User: The nanobody I'm looking at covers a mostly helical face of the DUF86 domain-containing protein from Candidatus Uhrbacteria, plus a short loop beside it. That face mixes acidic and basic side chains with a greasy patch. Here are the two chains, each numbered sequentially from its first residue.
Target sequence: MGNDQLYSDHIHEAIVNIKTFVAGMTYEQFMNDKKTYSAVLRELIVIGEAAKRLSEKFRQSHNTIPWHDVSGFRDKAVHDYAELNAAYIWETITRDLPLLERELGK
Starting nanobody: QVQLVESGGGSVQAGGSLRLSCAASGTTLSTSLVGWFRQAPGKEREGVAALRSSDGSTYYADSVKGRFTVSLDNAKNTVYLQMNSLKPEDTALYYCAAVRRFRLVVGSPESYDYWGQGTQVTVSA

Folding the sequences together gives this model.
Amino acid sequence: MGNDQLYSDHIHEAIVNIKTFVAGMTYEQFMNDKKTYSAVLRELIVIGEAAKRLSEKFRQSHNTIPWHDVSGFRDKAVHDYAELNAAYIWETITRDLPLLERELGK
Amino acid sequence: QVQLVESGGGSVQAGGSLRLSCAASGTTLSTSLVGWFRQAPGKEREGVAALRSSDGSTYYADSVKGRFTVSLDNAKNTVYLQMNSLKPEDTALYYCAAVRRFRLVVGSPESYDYWGQGTQVTVSA
Repeated sequence: MGNDQLYSDHIHEAIVNIKTFVAGMTYEQFMNDKKTYSAVLRELIVIGEAAKRLSEKFRQSHNTIPWHDVSGFRDKAVHDYAELNAAYIWETITRDLPLLERELGK
Repeated sequence: QVQLVESGGGSVQAGGSLRLSCAASGTTLSTSLVGWFRQAPGKEREGVAALRSSDGSTYYADSVKGRFTVSLDNAKNTVYLQMNSLKPEDTALYYCAAVRRFRLVVGSPESYDYWGQGTQVTVSA
């Protein structure tokens, strides 16, 4: 279980799940859909936990990714106001996750 | 209207130093993610360094780590890139970029909303 490929695959799978969960939604629909919002947060936790398990060598080879922030992203998001958290999460999943997925595929 | 203006570029021999500046108007860099990028002829624009001003965290590309340092002067609303031990392969057009929110990938041009026009750095052997 210390295999970087395994944890990288977990991150990719979580990103795919998030894409599936929010497919066809607007931001307003997302912020008002408690079930989808909760499912997305769960997947962000999976991403954070898998990121903690990646080796230092892997992290250095993907140094455009702020691994400290990725591993703690879920906790950062929930410290803000609920509406602000939803906006940050929405922009994260629509703008940042595609870039993260692309960087991991390198 | 946000404007970023780079300065401090120039020509230097290998081993030398330069300090680039990125002065901002229309936004406050102390609450921004600020990135430095460079583009050599025939190459894609690449991330060099970034500073998340809110907590002071930094990112550096492996090729520049230990040689380049990014910093903020809050009073002047200016971010600096100190470039030491310069090499010919550091020759490029250097850009400052900024965005006013958190990003998961800081080394990608697609993460940034505002861009300067660039300042040329040329390092001769």
What holds them together at the outset?

Model: Mostly CDR3. The binder's R101 and R103 pair with the target's acidic E91 and D96, while its E110 and D113 pair with the target's basic R102 and R95. Between these charges, L104 sits on V70, F73, T92 and D96, and V105 lies against L99 and L100. V106 and Y59 reach the loop around N63, T64 and P66, and R52 in CDR2 pairs with D69. Everything here, structures and rankings alike, is computed: the verdicts come from a model's scoring of the interface, not from a binding experiment.

User: Start with R52K, then. What is R52 doing, and how does the mutant fare?

Model: R52 sits in CDR2, forming a salt bridge with the target's D69 while lying close to K76, which has the same charge. The calculation puts the mutant level with the starting design, so the incumbent stays as it is. K52 keeps the salt bridge and also rests against D69. Elsewhere, S108 gains a hydrogen bond to R102, while D62 loses its bond to N63 and L104 its contact with T92. The likely reason for the tie is that lysine carries the same positive charge as arginine.

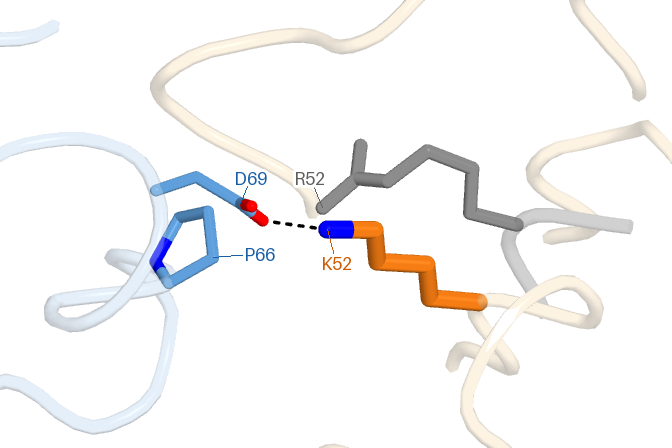
Close-up of R52K, with the old side chain in gray, the new one in orange and the target's P66 and D69 in blue. Each close-up shows one of several predicted models, with close polar atoms joined by dashes; a bond that most other predictions lack is treated as absent in the text.

User: Next, L104M, in the middle of CDR3. What does the leucine touch?

Model: L104 packs against V70, F73, T92 and D96 of the target, and its backbone hydrogen-bonds to D96. The mutant is a better predicted binder than the incumbent and replaces it. M104 keeps all of those contacts and adds one with L97. Methionine is also nonpolar but longer, which probably helps it cover more of this greasy patch.

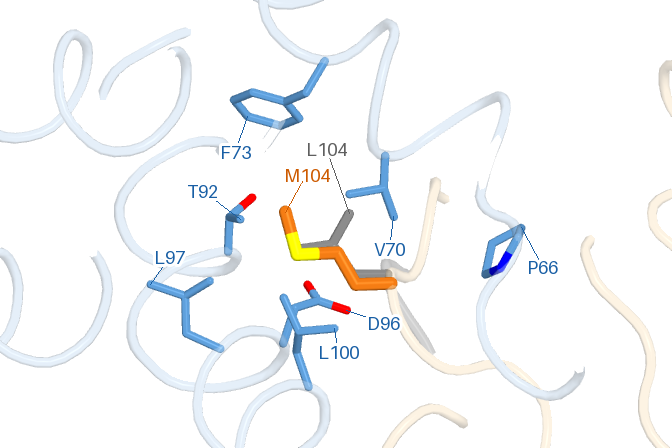
Close-up of L104M, with the target's P66, V70, F73, T92, D96, L97 and L100.

User: With M104 in place, consider R101L. What would the replacement take away?

Model: A great deal of contact. R101, in CDR3, forms salt bridges with E91 and D96, hydrogen-bonds to T92 and to the backbone of Y88, and lies against Y88 and E91. R101L scores far below the incumbent, which is kept. The model finds no reliable placement for the mutant, so there are no new contacts to read. Leucine has no charge to offer two acidic residues, and that is the probable cause.

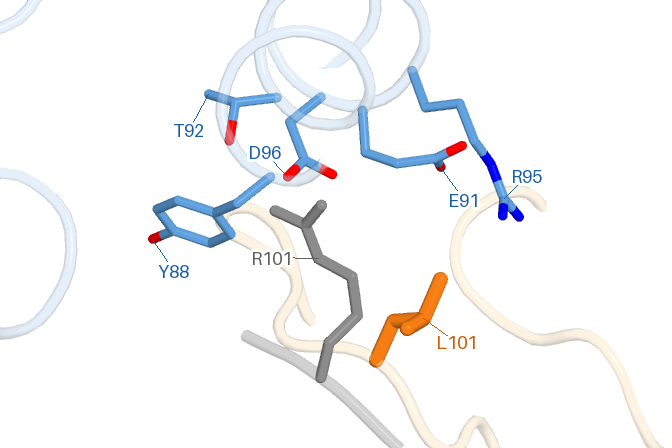
Close-up of R101L, with the target's Y88, E91, T92, R95 and D96.

User: Now CDR2 again, with Y59D. What is the tyrosine's role?

Model: Y59 lies against N63 and T64 in the target's loop. The modelled interface deteriorates badly with aspartate there, and the incumbent is unchanged. No trustworthy pose emerges for D59. A small, charged side chain probably cannot replace the broad contact an aromatic ring makes with these two uncharged residues.

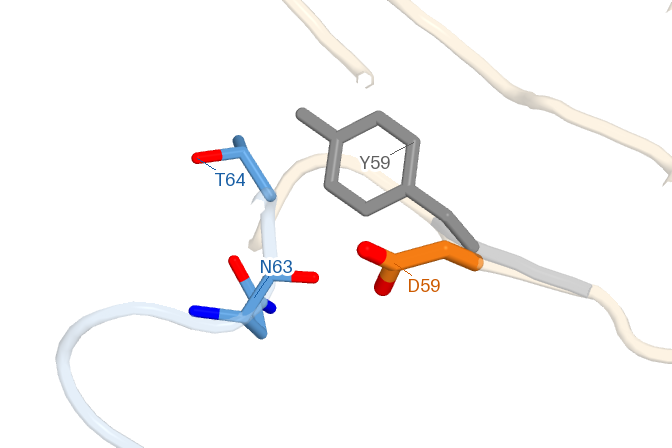
Close-up of Y59D, the variant laid onto the earlier design's pose, with the target's N63 and T64.

User: Back to position 101, this time with R101N. Asparagine is polar, so could it keep some of the arginine's bonds?

Model: The arginine's set to match is the same: salt bridges to E91 and D96, hydrogen bonds to T92 and the Y88 backbone, and packing on Y88 and E91. R101N is strongly disfavored by the calculation, and the incumbent stands. N101 does keep a hydrogen bond to E91, but nothing else. Losses spread too: M104 lets go of L97, V105 of E103, and V106 gives up its backbone-to-backbone bond with T64. Being polar seems not to be enough here; asparagine is shorter and lacks the positive charge.

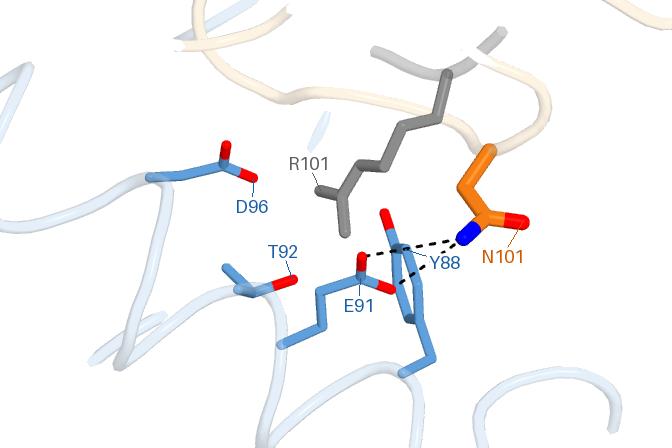
Close-up of R101N, with the target's Y88, E91, T92 and D96.

User: What about D113N, near the end of CDR3? It changes little in size.

Model: D113 forms a salt bridge with the target's R95, though it also sits near E91, which shares its negative charge. Despite the close match in size, the mutant is predicted to bind far more weakly than the incumbent, which remains. The model gives no dependable pose for it. Losing the negative charge opposite R95 is the likely problem, and it seems to outweigh any relief from the neighboring E91.

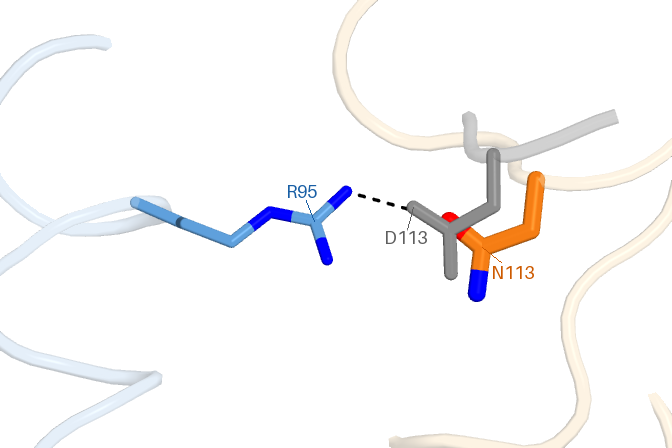
Close-up of D113N, with the target's R95.

User: Then G107Q. Glycine has no side chain, so is there anything to lose?

Model: Very little direct contact: G107, in CDR3, only grazes the target's T64. Even so, the mutant falls far below the incumbent, and the glycine stays. Q107 yields no credible arrangement of the complex. One possible reading is that a sizeable polar side chain is poorly accommodated at this spot, but the contacts alone don't settle it.

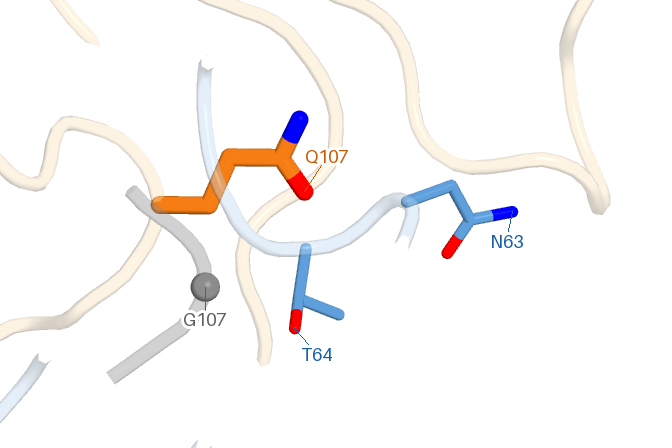
Close-up of G107Q, with the target's N63 and T64.

User: Position 101 once more, with R101W. A large aromatic could lie against Y88, couldn't it?

Model: It could in principle, but it would have to make up for the arginine's salt bridges to E91 and D96 and its hydrogen bonds to T92 and the Y88 backbone. The calculation places R101W far below the incumbent, which carries on. The predicted pose is too uncertain to interpret. Tryptophan brings size and aromaticity but no positive charge, which probably leaves the acidic pair unanswered.

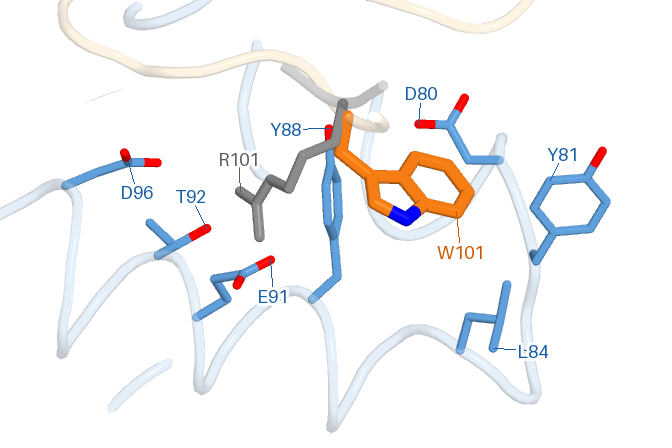
Close-up of R101W, with the target's D80, Y81, L84, Y88, E91, T92 and D96.

User: Now the other arginine, with R103G. What does it contribute?

Model: R103, also in CDR3, makes salt bridges with the same two target acids, E91 and D96, and sits close to R95, a like charge. Removing its side chain makes for a much poorer predicted binder, so the incumbent holds its place. The model cannot position G103 with any assurance. Glycine has no side chain to pair with either acid, which plausibly explains the drop.

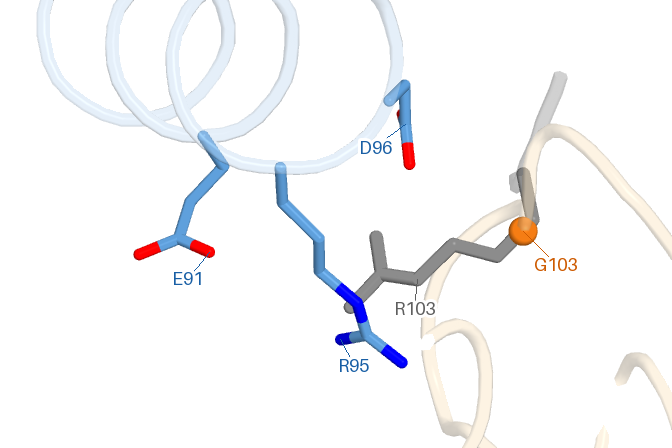
Close-up of R103G, with the target's E91, R95 and D96.

User: R103E reverses the charge instead. Might it pair with R95?

Model: That is a fair thought, since R95 is close by, but R103's existing partners are E91 and D96. The modelled interface suffers a large loss with this mutant, and the arginine is retained. No firm pose supports a new pairing with R95. Glutamate would put a negative charge beside two others, and repulsion is the likely reason.

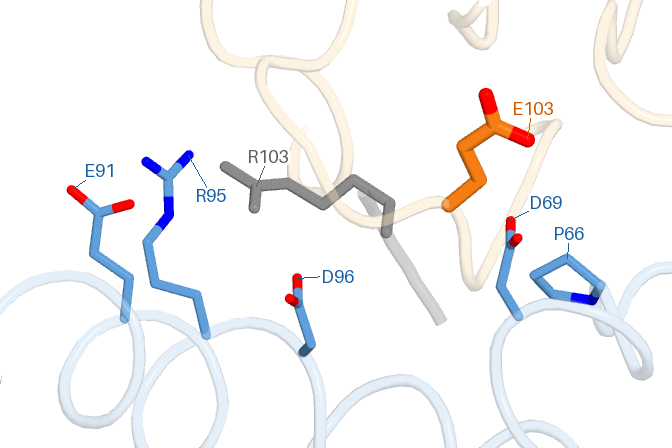
Close-up of R103E, with the target's P66, D69, E91, R95 and D96.

User: Let's return to the glycine, with G107H. Does a ring fit better there?

Model: G107 still makes only its slight contact with T64, so the histidine would be adding to the surface more than replacing anything. The mutant ranks far behind the incumbent, and G107 is kept. Again the computed complex has no reliable form. Like glutamine, histidine is bulky and polar, which may be what this position tolerates poorly.

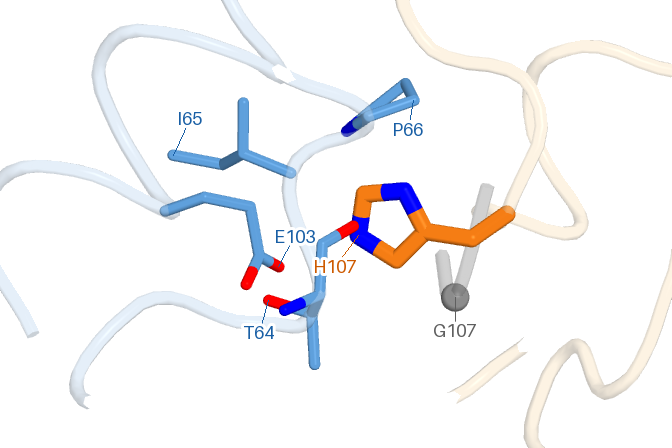
Close-up of G107H, with the target's T64, I65, P66 and E103.

User: And D113L? That swaps the acid for something greasy.

Model: The aspartate's job is its salt bridge with R95, with E91 as a like-charged neighbor. D113L is heavily disfavored by the calculation, leaving the incumbent as it was. L113 has no confidently modelled contacts. Leucine, like asparagine before it, cannot supply a negative charge to R95, so the two results point the same way.

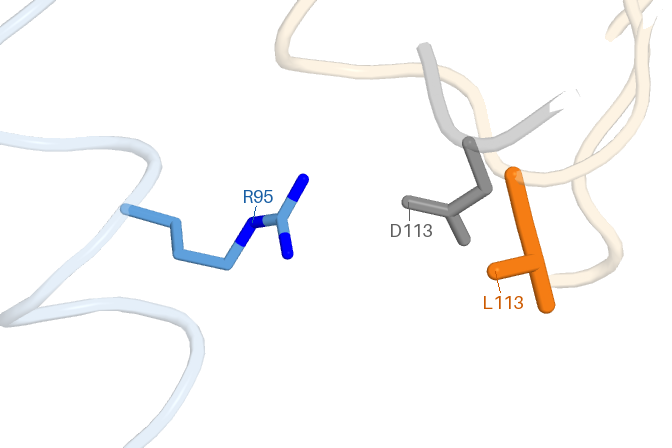
Close-up of D113L, with the target's R95.

User: Try S111W. What is the serine touching?

Model: Only the edges of the target's R95 and L99, from its place in CDR3. The tryptophan mutant is predicted to weaken binding severely, and the incumbent is not replaced. Where W111 would settle is unclear in the model. A side chain this much larger than serine probably crowds the space between the loop and the target.

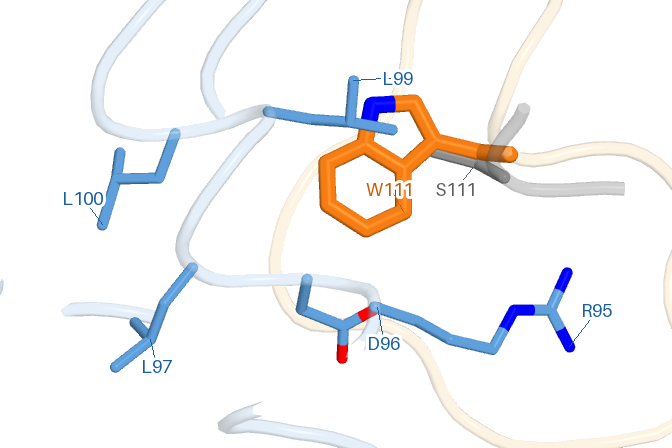
Close-up of S111W, with the target's R95, D96, L97, L99 and L100.

User: What of E110K, another charge reversal?

Model: E110, in CDR3, forms a salt bridge with the target's R102, packs against L99, and hydrogen-bonds through its backbone to R95. With lysine there, the design scores far below the incumbent, so E110 remains. The model offers no settled pose for K110. Placing a positive charge opposite R102 likely turns an attraction into a repulsion.

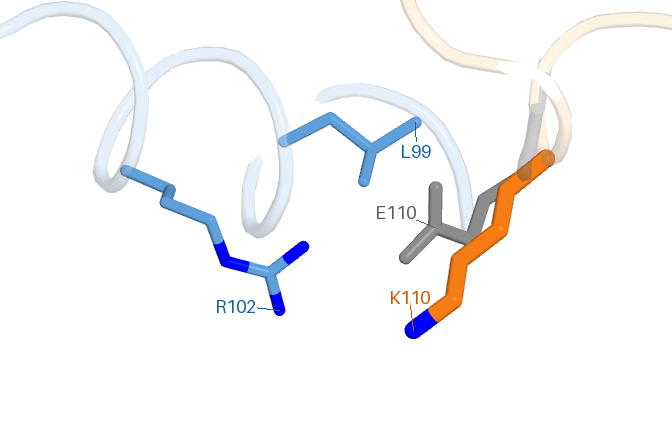
Close-up of E110K, with the target's L99 and R102.

User: R52K was a tie on the starting design. How does the same replacement do now that M104 is present?

Model: In this incumbent, R52 again forms its salt bridge with the target's D69. This time the mutant is a better predicted binder, and it becomes the new incumbent. K52 makes the same salt bridge, so the listed contacts do not explain the gain. What they do show is that either basic side chain can serve D69. The benefit of lysine appears only alongside M104, and why that should matter is not evident.

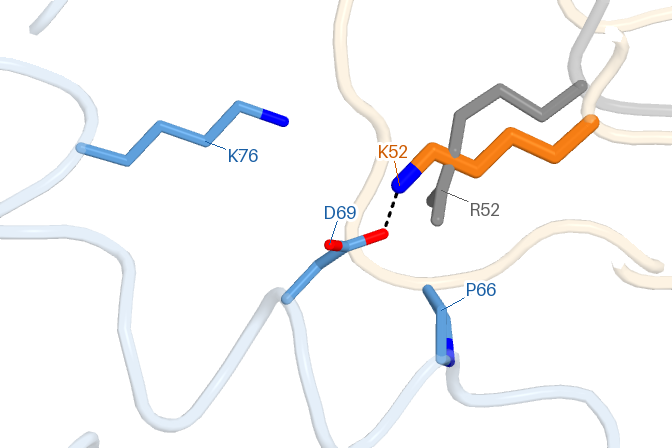
Close-up of R52K on the design carrying M104, with the target's P66, D69 and K76.

User: Now S111T, a much gentler change than tryptophan at that position.

Model: It is: threonine keeps the hydroxyl and is only a little larger, and S111 itself merely brushes R95 and L99. Yet the mutant ranks far below the incumbent, and the serine stays. T111 brushes the same two residues as before, so the contacts give no reason for so large a drop. The position may be sensitive to added bulk, but that is a tentative reading.

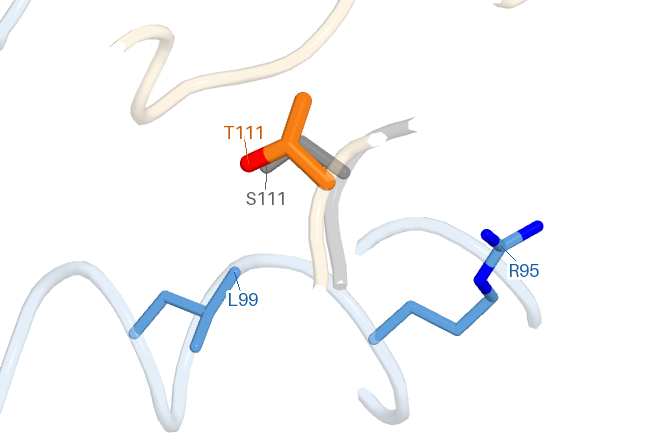
Close-up of S111T, with the target's R95 and L99.

User: G107L next. Glutamine and histidine have been tried there, so what does leucine do?

Model: The starting point is the same glycine, just reaching T64. With leucine, the modelled interface improves, and this mutant takes over as the incumbent. L107 now packs on T64. Elsewhere R101 regains a hydrogen bond to the backbone of Y88, while Y60 loses its backbone hydrogen bond to N63. Since the two polar replacements fared badly, a nonpolar side chain appears to suit this spot better.

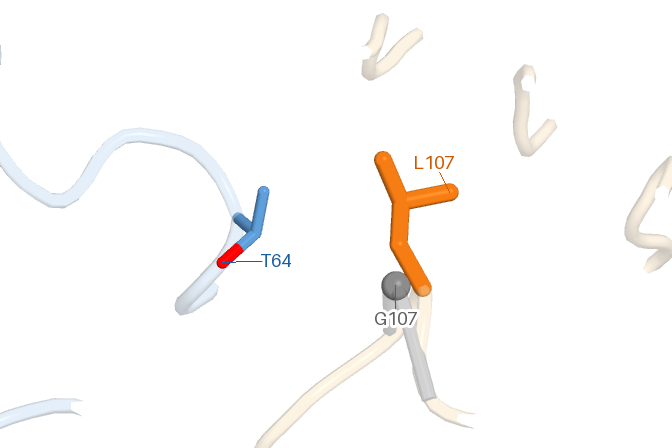
Close-up of G107L, with the target's T64.

User: And F102P, in the same loop? The phenylalanine looks like a useful greasy contact.

Model: F102 packs on the target's D69 and V70. Even so, the proline mutant scores above the incumbent and replaces it. P102 itself has only glancing contact with D69, K76 and Y88. The gains lie elsewhere: Y59 packs on T64, M104 on F73, and S108 on L99. Proline is smaller and more rigid than phenylalanine, which may help the rest of the loop settle, though the contacts cannot prove it.

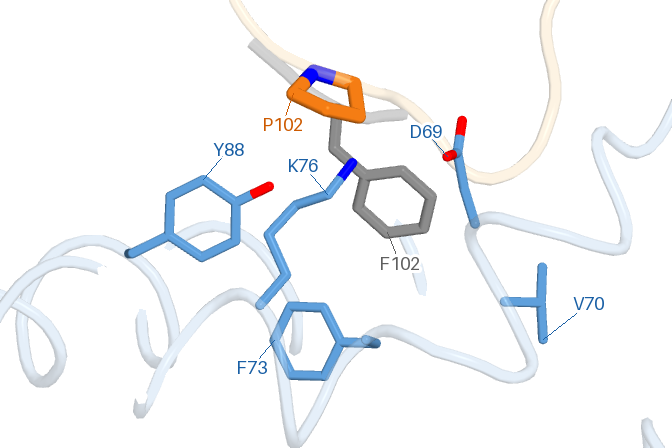
Close-up of F102P, with the target's D69, V70, F73, K76 and Y88.

User: So where does that leave the best design overall?

Model: It is the last incumbent, R52K/L104M/G107L/F102P relative to the start, and it is a far better predicted binder than the starting nanobody. Its pose is modelled with confidence, and the salt bridges to D69, E91, D96, R95 and R102 are all present.
Final design: QVQLVESGGGSVQAGGSLRLSCAASGTTLSTSLVGWFRQAPGKEREGVAALKSSDGSTYYADSVKGRFTVSLDNAKNTVYLQMNSLKPEDTALYYCAAVRRPRMVVLSPESYDYWGQGTQVTVSA

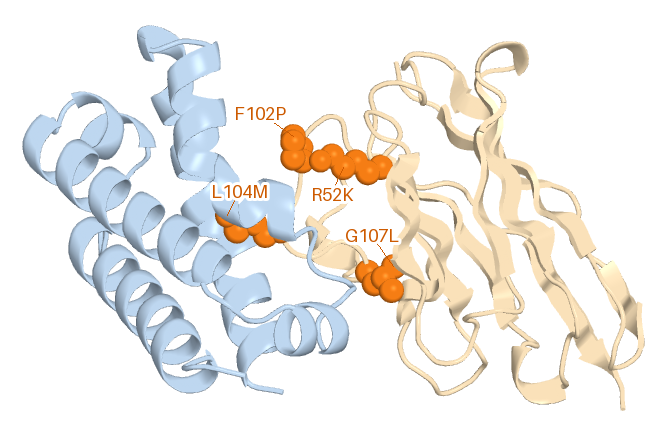
The whole final complex, target in pale blue and binder in pale orange, with the side chains that differ from the start as orange spheres.

User: What, then, does this target want from a binder?

Model: Above all, the predictions favor matching its charges. Facing E91 and D96, they favor arginine at both 101 and 103: leucine, asparagine and tryptophan all fail at 101, as do glycine and glutamate at 103. Facing R95 and R102, they favor acids, with aspartate at 113 and glutamate at 110. Losing the charge at 113 or reversing it at 110 is heavily penalized. At 52, a basic residue suits D69, with lysine preferred only once M104 is in place.

Between those charges, the patch around V70, F73 and L97 favors a nonpolar side chain at 104, methionine over leucine. By the loop, Y59 is best left aromatic, at least rather than made acidic, and 107 favors leucine over glycine, glutamine or histidine. At 102, proline is preferred to phenylalanine, so a greasy contact is not always worth keeping. Serine at 111 is best left alone, since both larger residues tried there score far lower, one of them without a visible cause.

The things to avoid are uncharged or wrongly charged residues at the salt-bridge positions, polar bulk at 107 and any enlargement at 111. The gains at 107 and 102 were each seen only on top of earlier replacements, so they may not carry over to a different starting loop. Whether any of these designs binds in reality remains unknown.